The starting design is a nanobody that leans its CDR3 loop against a bacterial phage-related protein, across a site made of strands, loops and a helix.

Target: MYEHKSPDDLRNFPEEARRVAGFELRAIQNGVEPRDWKVMPTIGSGVKEIRIHVLGEWRVIYVAKLSDAVYVLHSFQKKGAKTNKNDIELARTRLQQIGGNL

Starting nanobody: QVQLQESGGGLVQAGGSLRLSCTVSGRISSYAFMGWFRQAAGKGREFVAAMGWSNDLPYHTDSVKGRFTISKDSAKNTMYLQMNSLKPEDTAVYYCAHLDGAGSITDEEDYDNWGQGTQVTVSS

A model of the two together, with the target as the first chain:
Amino acid sequence: MYEHKSPDDLRNFPEEARRVAGFELRAIQNGVEPRDWKVMPTIGSGVKEIRIHVLGEWRVIYVAKLSDAVYVLHSFQKKGAKTNKNDIELARTRLQQIGGNL
Amino acid sequence: QVQLQESGGGLVQAGGSLRLSCTVSGRISSYAFMGWFRQAAGKGREFVAAMGWSNDLPYHTDSVKGRFTISKDSAKNTMYLQMNSLKPEDTAVYYCAHLDGAGSITDEEDYDNWGQGTQVTVSS
């Protein structure tokens, strides 16, 4: 599960978006790809982003380790077309805190 | 500062192959990504493939996996897109693009510099 990162990032999602995020994270733990995801190698090797389209545009940046652990690095609302560099930098910092390289 | 020039487009029959080149001038950081996008007439630009400038890990969109291969020659500052088993739906203007470090490699809005494009036309 997303043990390293507290669920506080997800608590900022509307309830419906948070429920979808939880469903997708459970699917990832069971080896099933999320319905809409992209690679995020600009953050680090093995890093991916779940894209959620409920009541806005929401993003969950995560990495999955070989032990089936899923680490949520950052969760946020995407408000513009261009990715906010602060969200990328925060995810990078959190990746480093978990000892980073996959 | 970074300038990109595509070449290698043209007319080819379905099932054929082309290799696109993207020559890069200017300084590219070791954290940069280079990508290929394409735009069919009347449509938006869509992600095709990308590769980190300092590693060999390629990323391809699903519709081209197994048919297209992104690669680079760092000594020549050139990125390539080898396109095999071409289909009429691959017809588009193909663009190379440069992303300096931070962003999503699949989102066109995150790329900083773009080439002028090269037309690929696949006839049935």

Residues are numbered sequentially along each chain, without an antibody scheme. The binder's F33 (CDR1), Y59 (CDR2) and I105 (CDR3) gather around target P41. Elsewhere in CDR3, S104 hydrogen-bonds to target R51, D107 forms salt bridges with target R51 and K78, and D110 hydrogen-bonds to target T83. All structures and binding effects here are inferred by computation, not observed in experiments.

Each mutant is made from, and compared with, the best design so far, called the parent.

## Histidine at 101

In CDR3, the backbone of G101 hydrogen-bonds to target R92. What happens when G101H adds a side chain? The mutant underperforms in silico and is set aside. It cannot be placed reliably on the target, so we can only suspect that the ring fits poorly beside the helix.

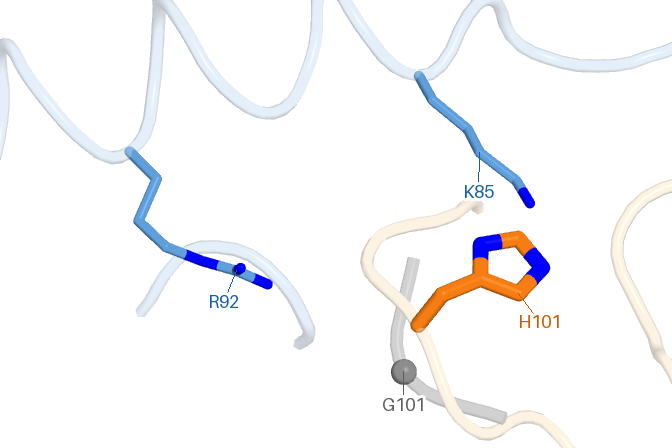
G101H near target K85 and R92, with the old side chain in gray, the new one in orange and target residues in blue. In every panel, a dashed line is a polar contact in that particular model; the text goes by what most predictions agree on, which may be fewer bonds.

## Glycine at 102

Next along the loop, A102 rests against target K85. How does A102G, which removes its methyl group, fare? The swap is predicted to be advantageous, and this mutant becomes the parent. G102 makes a backbone hydrogen bond to K85, perhaps because glycine lets the loop turn or approach more closely.

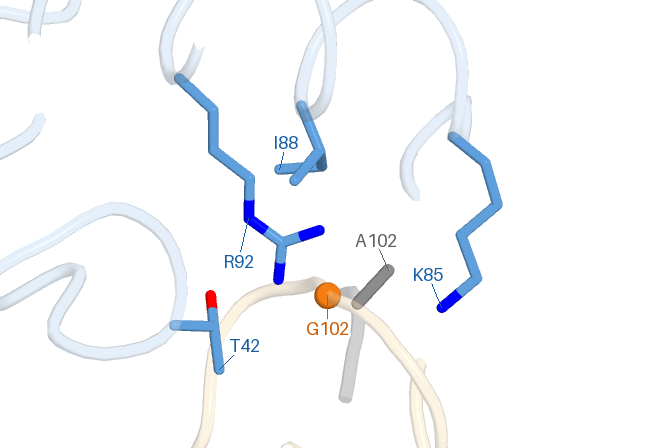
A102G with target T42, K85, I88 and R92.

## Tyrosine at 112

D112 in CDR3 forms a salt bridge with target K82. What comes of trading its charge for a ring with D112Y? This is expected to reduce affinity, so aspartate stays. Y112 finds no lasting contact, and the G102 hydrogen bond disappears. Binder D100 gains a salt bridge to target K85, and binder E109 a backbone hydrogen bond to K82, but these apparently do not repay the losses.

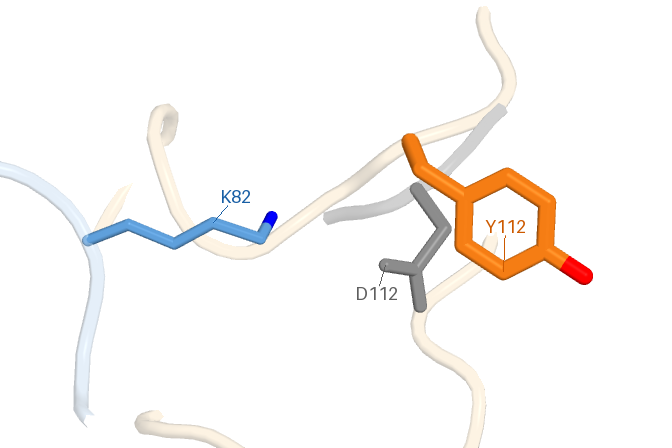
D112Y beside target K82.

## Aspartate at 105

The binder's I105 lies against target V39 and P41. What does an acid do here, as in I105D? It is predicted to be severely damaging and is dropped. No dependable pose emerges, but a charge would probably give up water on this nonpolar patch without finding a partner.

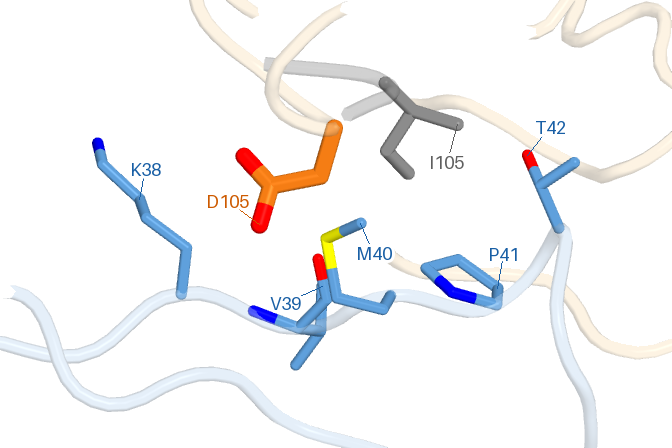
I105D with the target stretch from K38 to T42.

## Isoleucine at 33

The ring of F33 in CDR1 covers target P41 and T42. How does a branched hydrophobic side chain, F33I, compare? The mutant underperforms badly in silico, and phenylalanine remains. The pose is uncertain, though flat aromatic faces often stack well on proline, and isoleucine has none to offer.

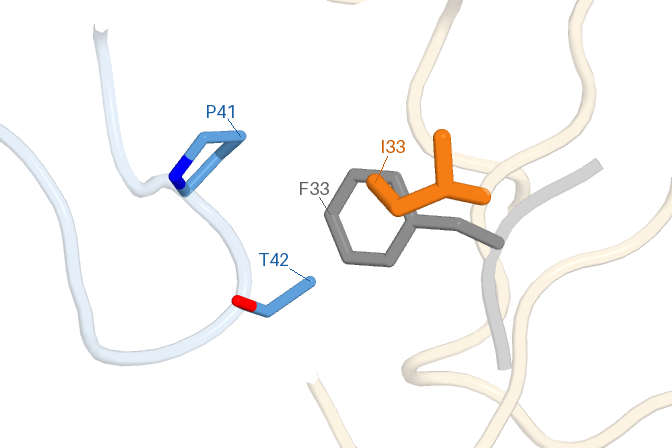
F33I beside target P41 and T42.

## Phenylalanine at 105

Return to the binder's I105, against target V39 and P41. What if I105F makes it larger while keeping it nonpolar? The swap is predicted to impair binding greatly and is discarded. With no trustworthy pose, the reason is a guess: the space may be too tight for a ring, so that shape matters as well as hydrophobicity.

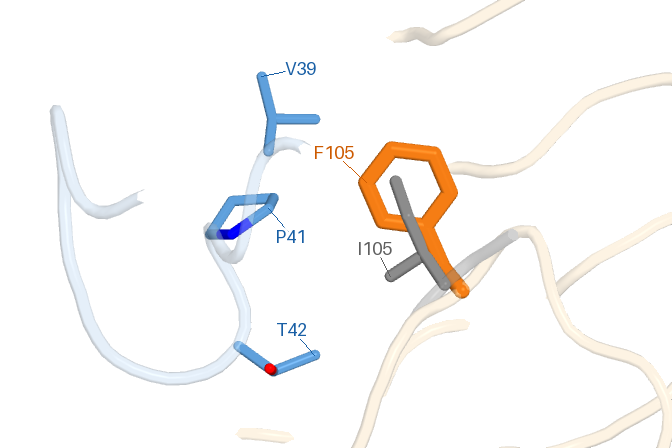
I105F with target V39, P41 and T42.

## Serine at 106

T106 in CDR3 only grazes target K38. Does removing its methyl group with T106S matter? The swap is predicted to be tolerated, with no real gain, and the parent stands. Serine brushes target K38 and R51, suggesting that the methyl contributes little.

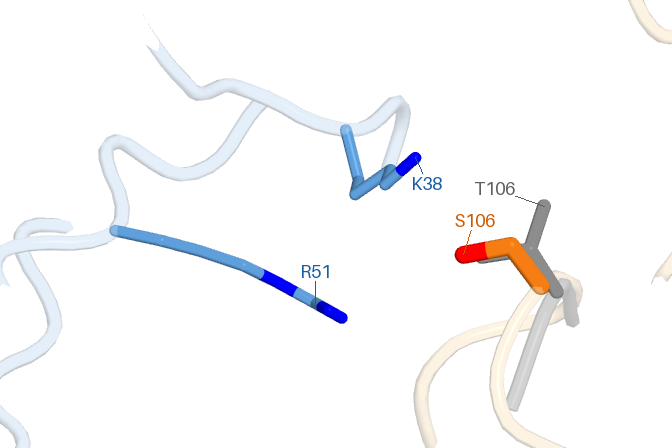
T106S near target K38 and R51.

## Phenylalanine at 106

And if T106F replaces that same threonine, at the fringe of target K38, with a large ring? This mutant outperforms the parent in silico and takes its place. F106 lies against target K38 and V39, although binder I105 loses its contact with V39. The ring probably reaches nonpolar surface, including lysine's carbon chain, that threonine and serine are too short to cover.

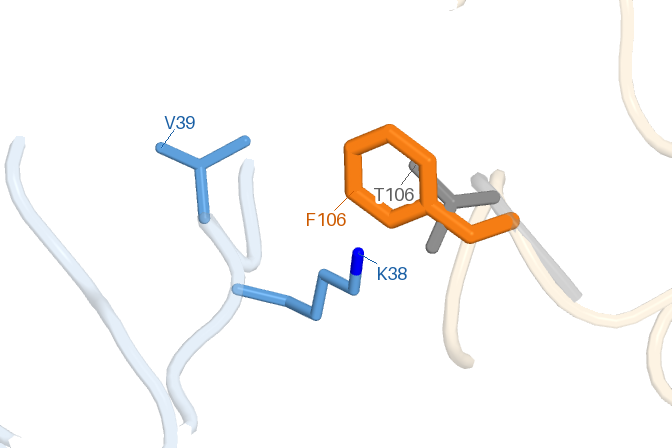
T106F with target K38 and V39.

## Valine at 33

In this parent, F33 still sits on target P41 and T42. What does shrinking it with F33V do? It is expected to reduce affinity and is not kept. V33 keeps just a faint touch on T42, while binder Y31 gains contact with target R92 and binder D112 a salt bridge to target K85. As with isoleucine, the likely cost is losing the ring over the proline.

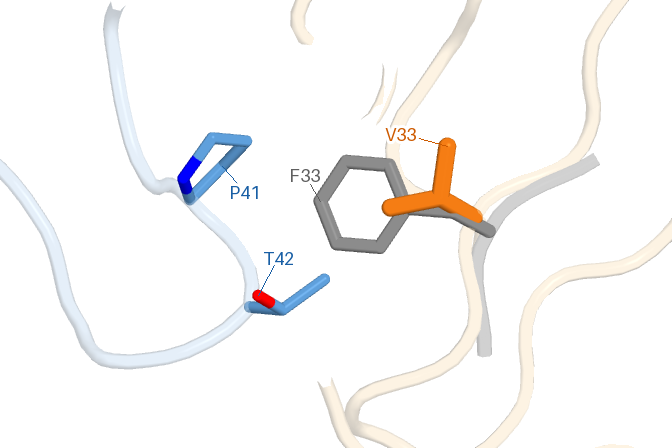
F33V beside target P41 and T42.

## Isoleucine at 99

L99 in CDR3 leans on target T42. Does moving its branch point with L99I change anything? Predicted binding is about the same, so leucine stays. I99 leaves T42 and skims target K85, which suggests that this particular contact with T42 is dispensable.

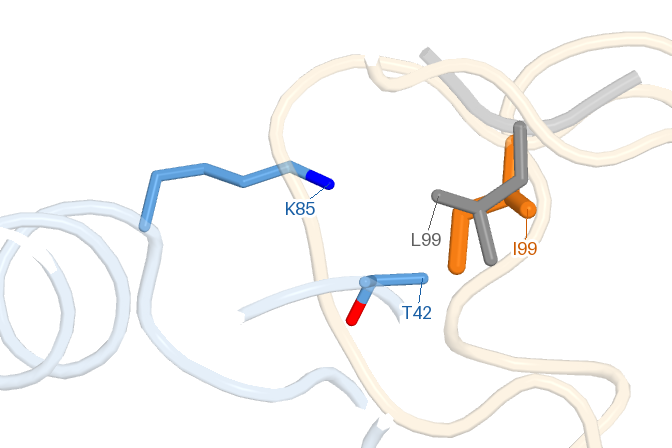
L99I with target T42 and K85.

## Glutamate at 105

The binder's I105 now touches only target P41. How does I105E, an acid with more reach than aspartate, fare? It is expected to reduce affinity sharply, and isoleucine is retained. The mutant has no well-defined pose. An extra methylene presumably does little to offset the cost of a charge beside proline.

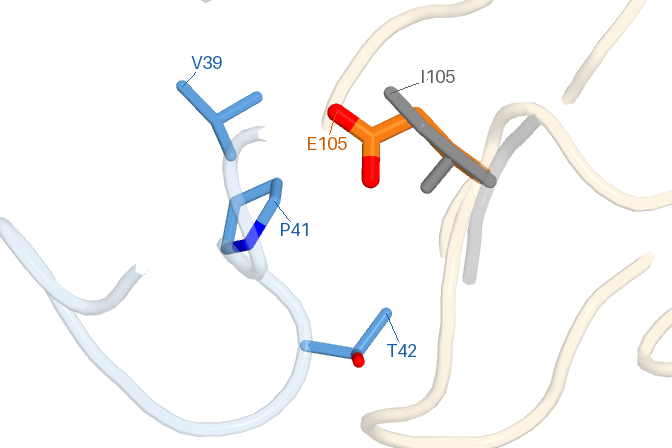
I105E laid onto the parent's pose, with target V39, P41 and T42.

## Arginine at 103

G103 in CDR3 hydrogen-bonds through its backbone to target T42. What follows from G103R? The swap is predicted to be highly damaging and goes no further. The complex cannot be modelled with confidence, but where the backbone comes this close there is probably no room for arginine, and target K85 may also repel it.

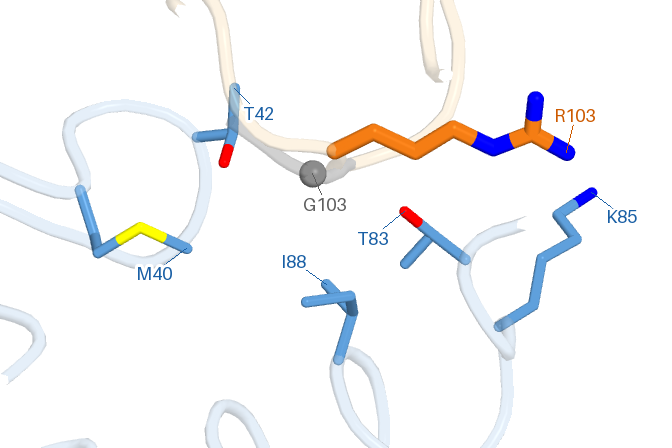
G103R among target M40, T42, T83, K85 and I88.

## Glutamate at 110

D110 in CDR3 sits against target T83, hydrogen-bonding to both its backbone and its side chain. What does lengthening the acid with D110E achieve? The mutant is level with the parent in silico and is not adopted. E110 keeps those bonds, adds a salt bridge to target K78 and touches target K82. The contacts do not explain why these additions bring no gain.

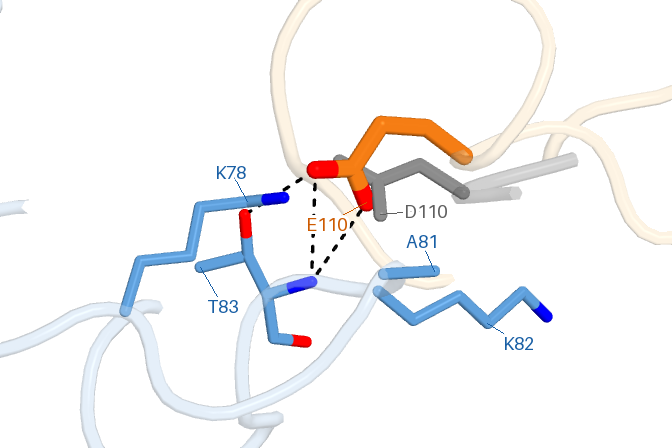
D110E with target K78, A81, K82 and T83.

## Arginine at 99

Consider again the binder's L99, resting on target T42. What is the effect of a long, positive side chain, L99R? It is predicted to impair binding severely, leaving the parent unchanged. No reliable pose is found. Since isoleucine is tolerated, the trouble may be arginine's length, or its charge near a site rich in basic residues.

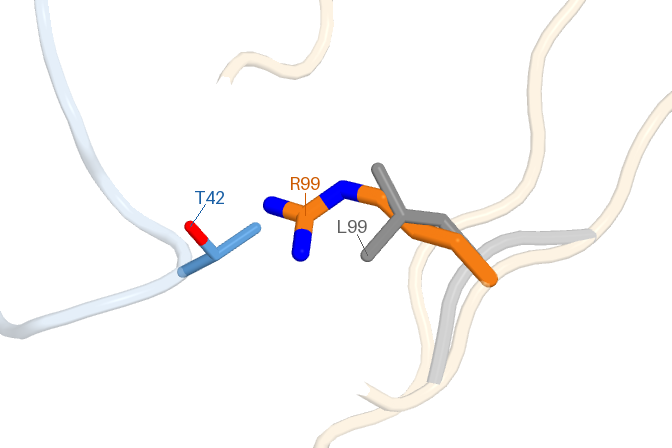
L99R laid onto the parent's pose, beside target T42.

## Aspartate at 101

In the current parent, G101 makes only glancing contact with target K85, I88 and R92. How does G101D play out? It is expected to enhance affinity and is carried forward. D101 forms salt bridges with K85 and R92, despite the like charge of target E89 nearby. Binder E109 and D110 also gain salt bridges to target K78. Set beside histidine, this suggests that the position rewards a small, negative side chain.

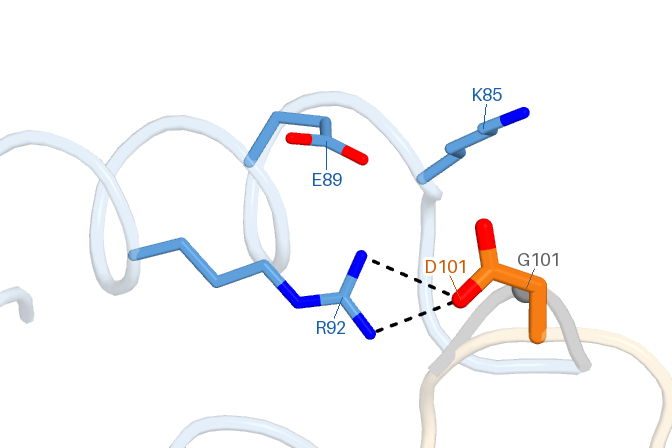
G101D with target K85, E89 and R92.

## Asparagine at 106

The binder's F106 covers target K38 and V39. What happens with a polar amide there, F106N? The mutant underperforms by a wide margin in silico, so the ring stays. Its placement is unresolved. Lost nonpolar contact probably contributes, but threonine and serine are workable in an earlier parent, so asparagine may also suit the loop poorly.

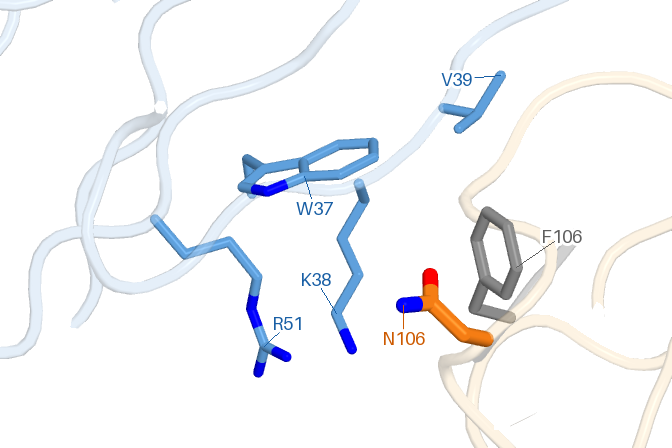
F106N with target W37, K38, V39 and R51.

## Threonine at 28

I28 in CDR1 has no persistent contact with the target. Does making it more polar with I28T register? The swap is predicted to be neutral and is left out. Threonine makes no stable contact either, which is likely why little changes.

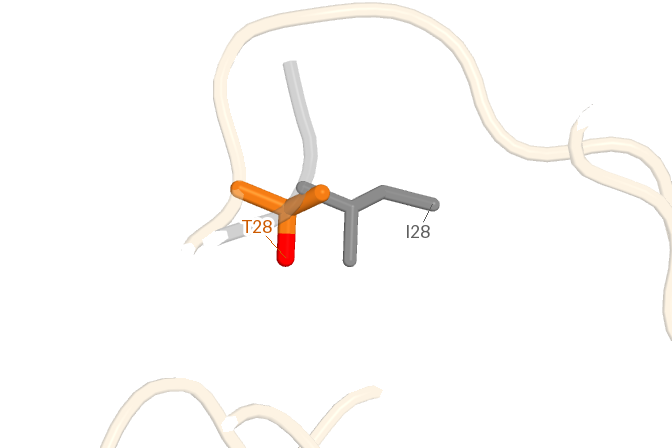
I28T, with no target residue close enough to draw.

## Leucine at 32

A32, next to F33 in CDR1, does not steadily engage the target. What does the extra bulk of A32L bring? Expected affinity is essentially unchanged, and the parent is kept. Leucine also finds no lasting partner, so the added bulk seems to lie outside the interface.

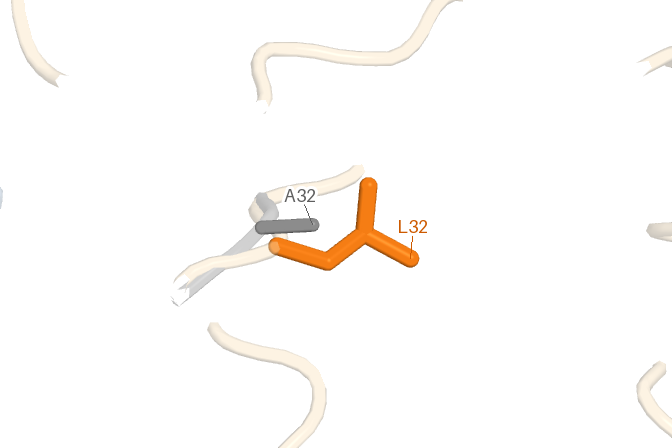
A32L, with no target residue within drawing range.

## The resulting design

The best design carries A102G/T106F/G101D. It far outperforms the starting nanobody in silico, and its interface is modelled with confidence.

Final nanobody: QVQLQESGGGLVQAGGSLRLSCTVSGRISSYAFMGWFRQAAGKGREFVAAMGWSNDLPYHTDSVKGRFTISKDSAKNTMYLQMNSLKPEDTAVYYCAHLDDGGSIFDEEDYDNWGQGTQVTVSS

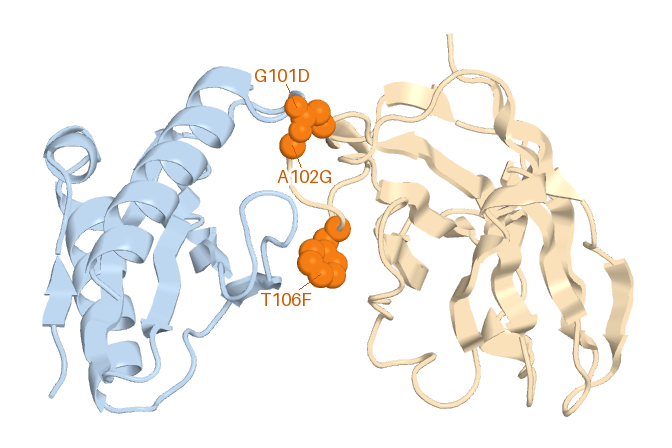
The whole final complex, with the target in pale blue, the binder in pale orange and the side chains that differ from the start as orange spheres.

## What does this target want?

Around target K38 to T42, the predictions favor nonpolar side chains of particular shapes: phenylalanine at binder position 33 over target P41, isoleucine at 105 beside it, and phenylalanine at 106 across target K38 and V39. Binder Y59 shares this patch but is untested, and position 99 accepts leucine or isoleucine. Glycine is favored at 102 and 103, where the binder's backbone approaches the target.

Toward the target's basic residues, the predictions favor acids. Binder D101 pairs with target K85 and R92, and binder D112 with target K82, while either acid serves at 110 against target T83. Binder S104 and D107 engage target R51, and binder E109 pairs with target K78, though no swap tests their worth.

The predictions argue against arginine at binder positions 99 and 103, histidine at 101, an acid or phenylalanine at 105, asparagine at 106, tyrosine at 112 and small branched residues at 33. The swaps at 28 and 32, which lack steady target contact, offer no predicted gain.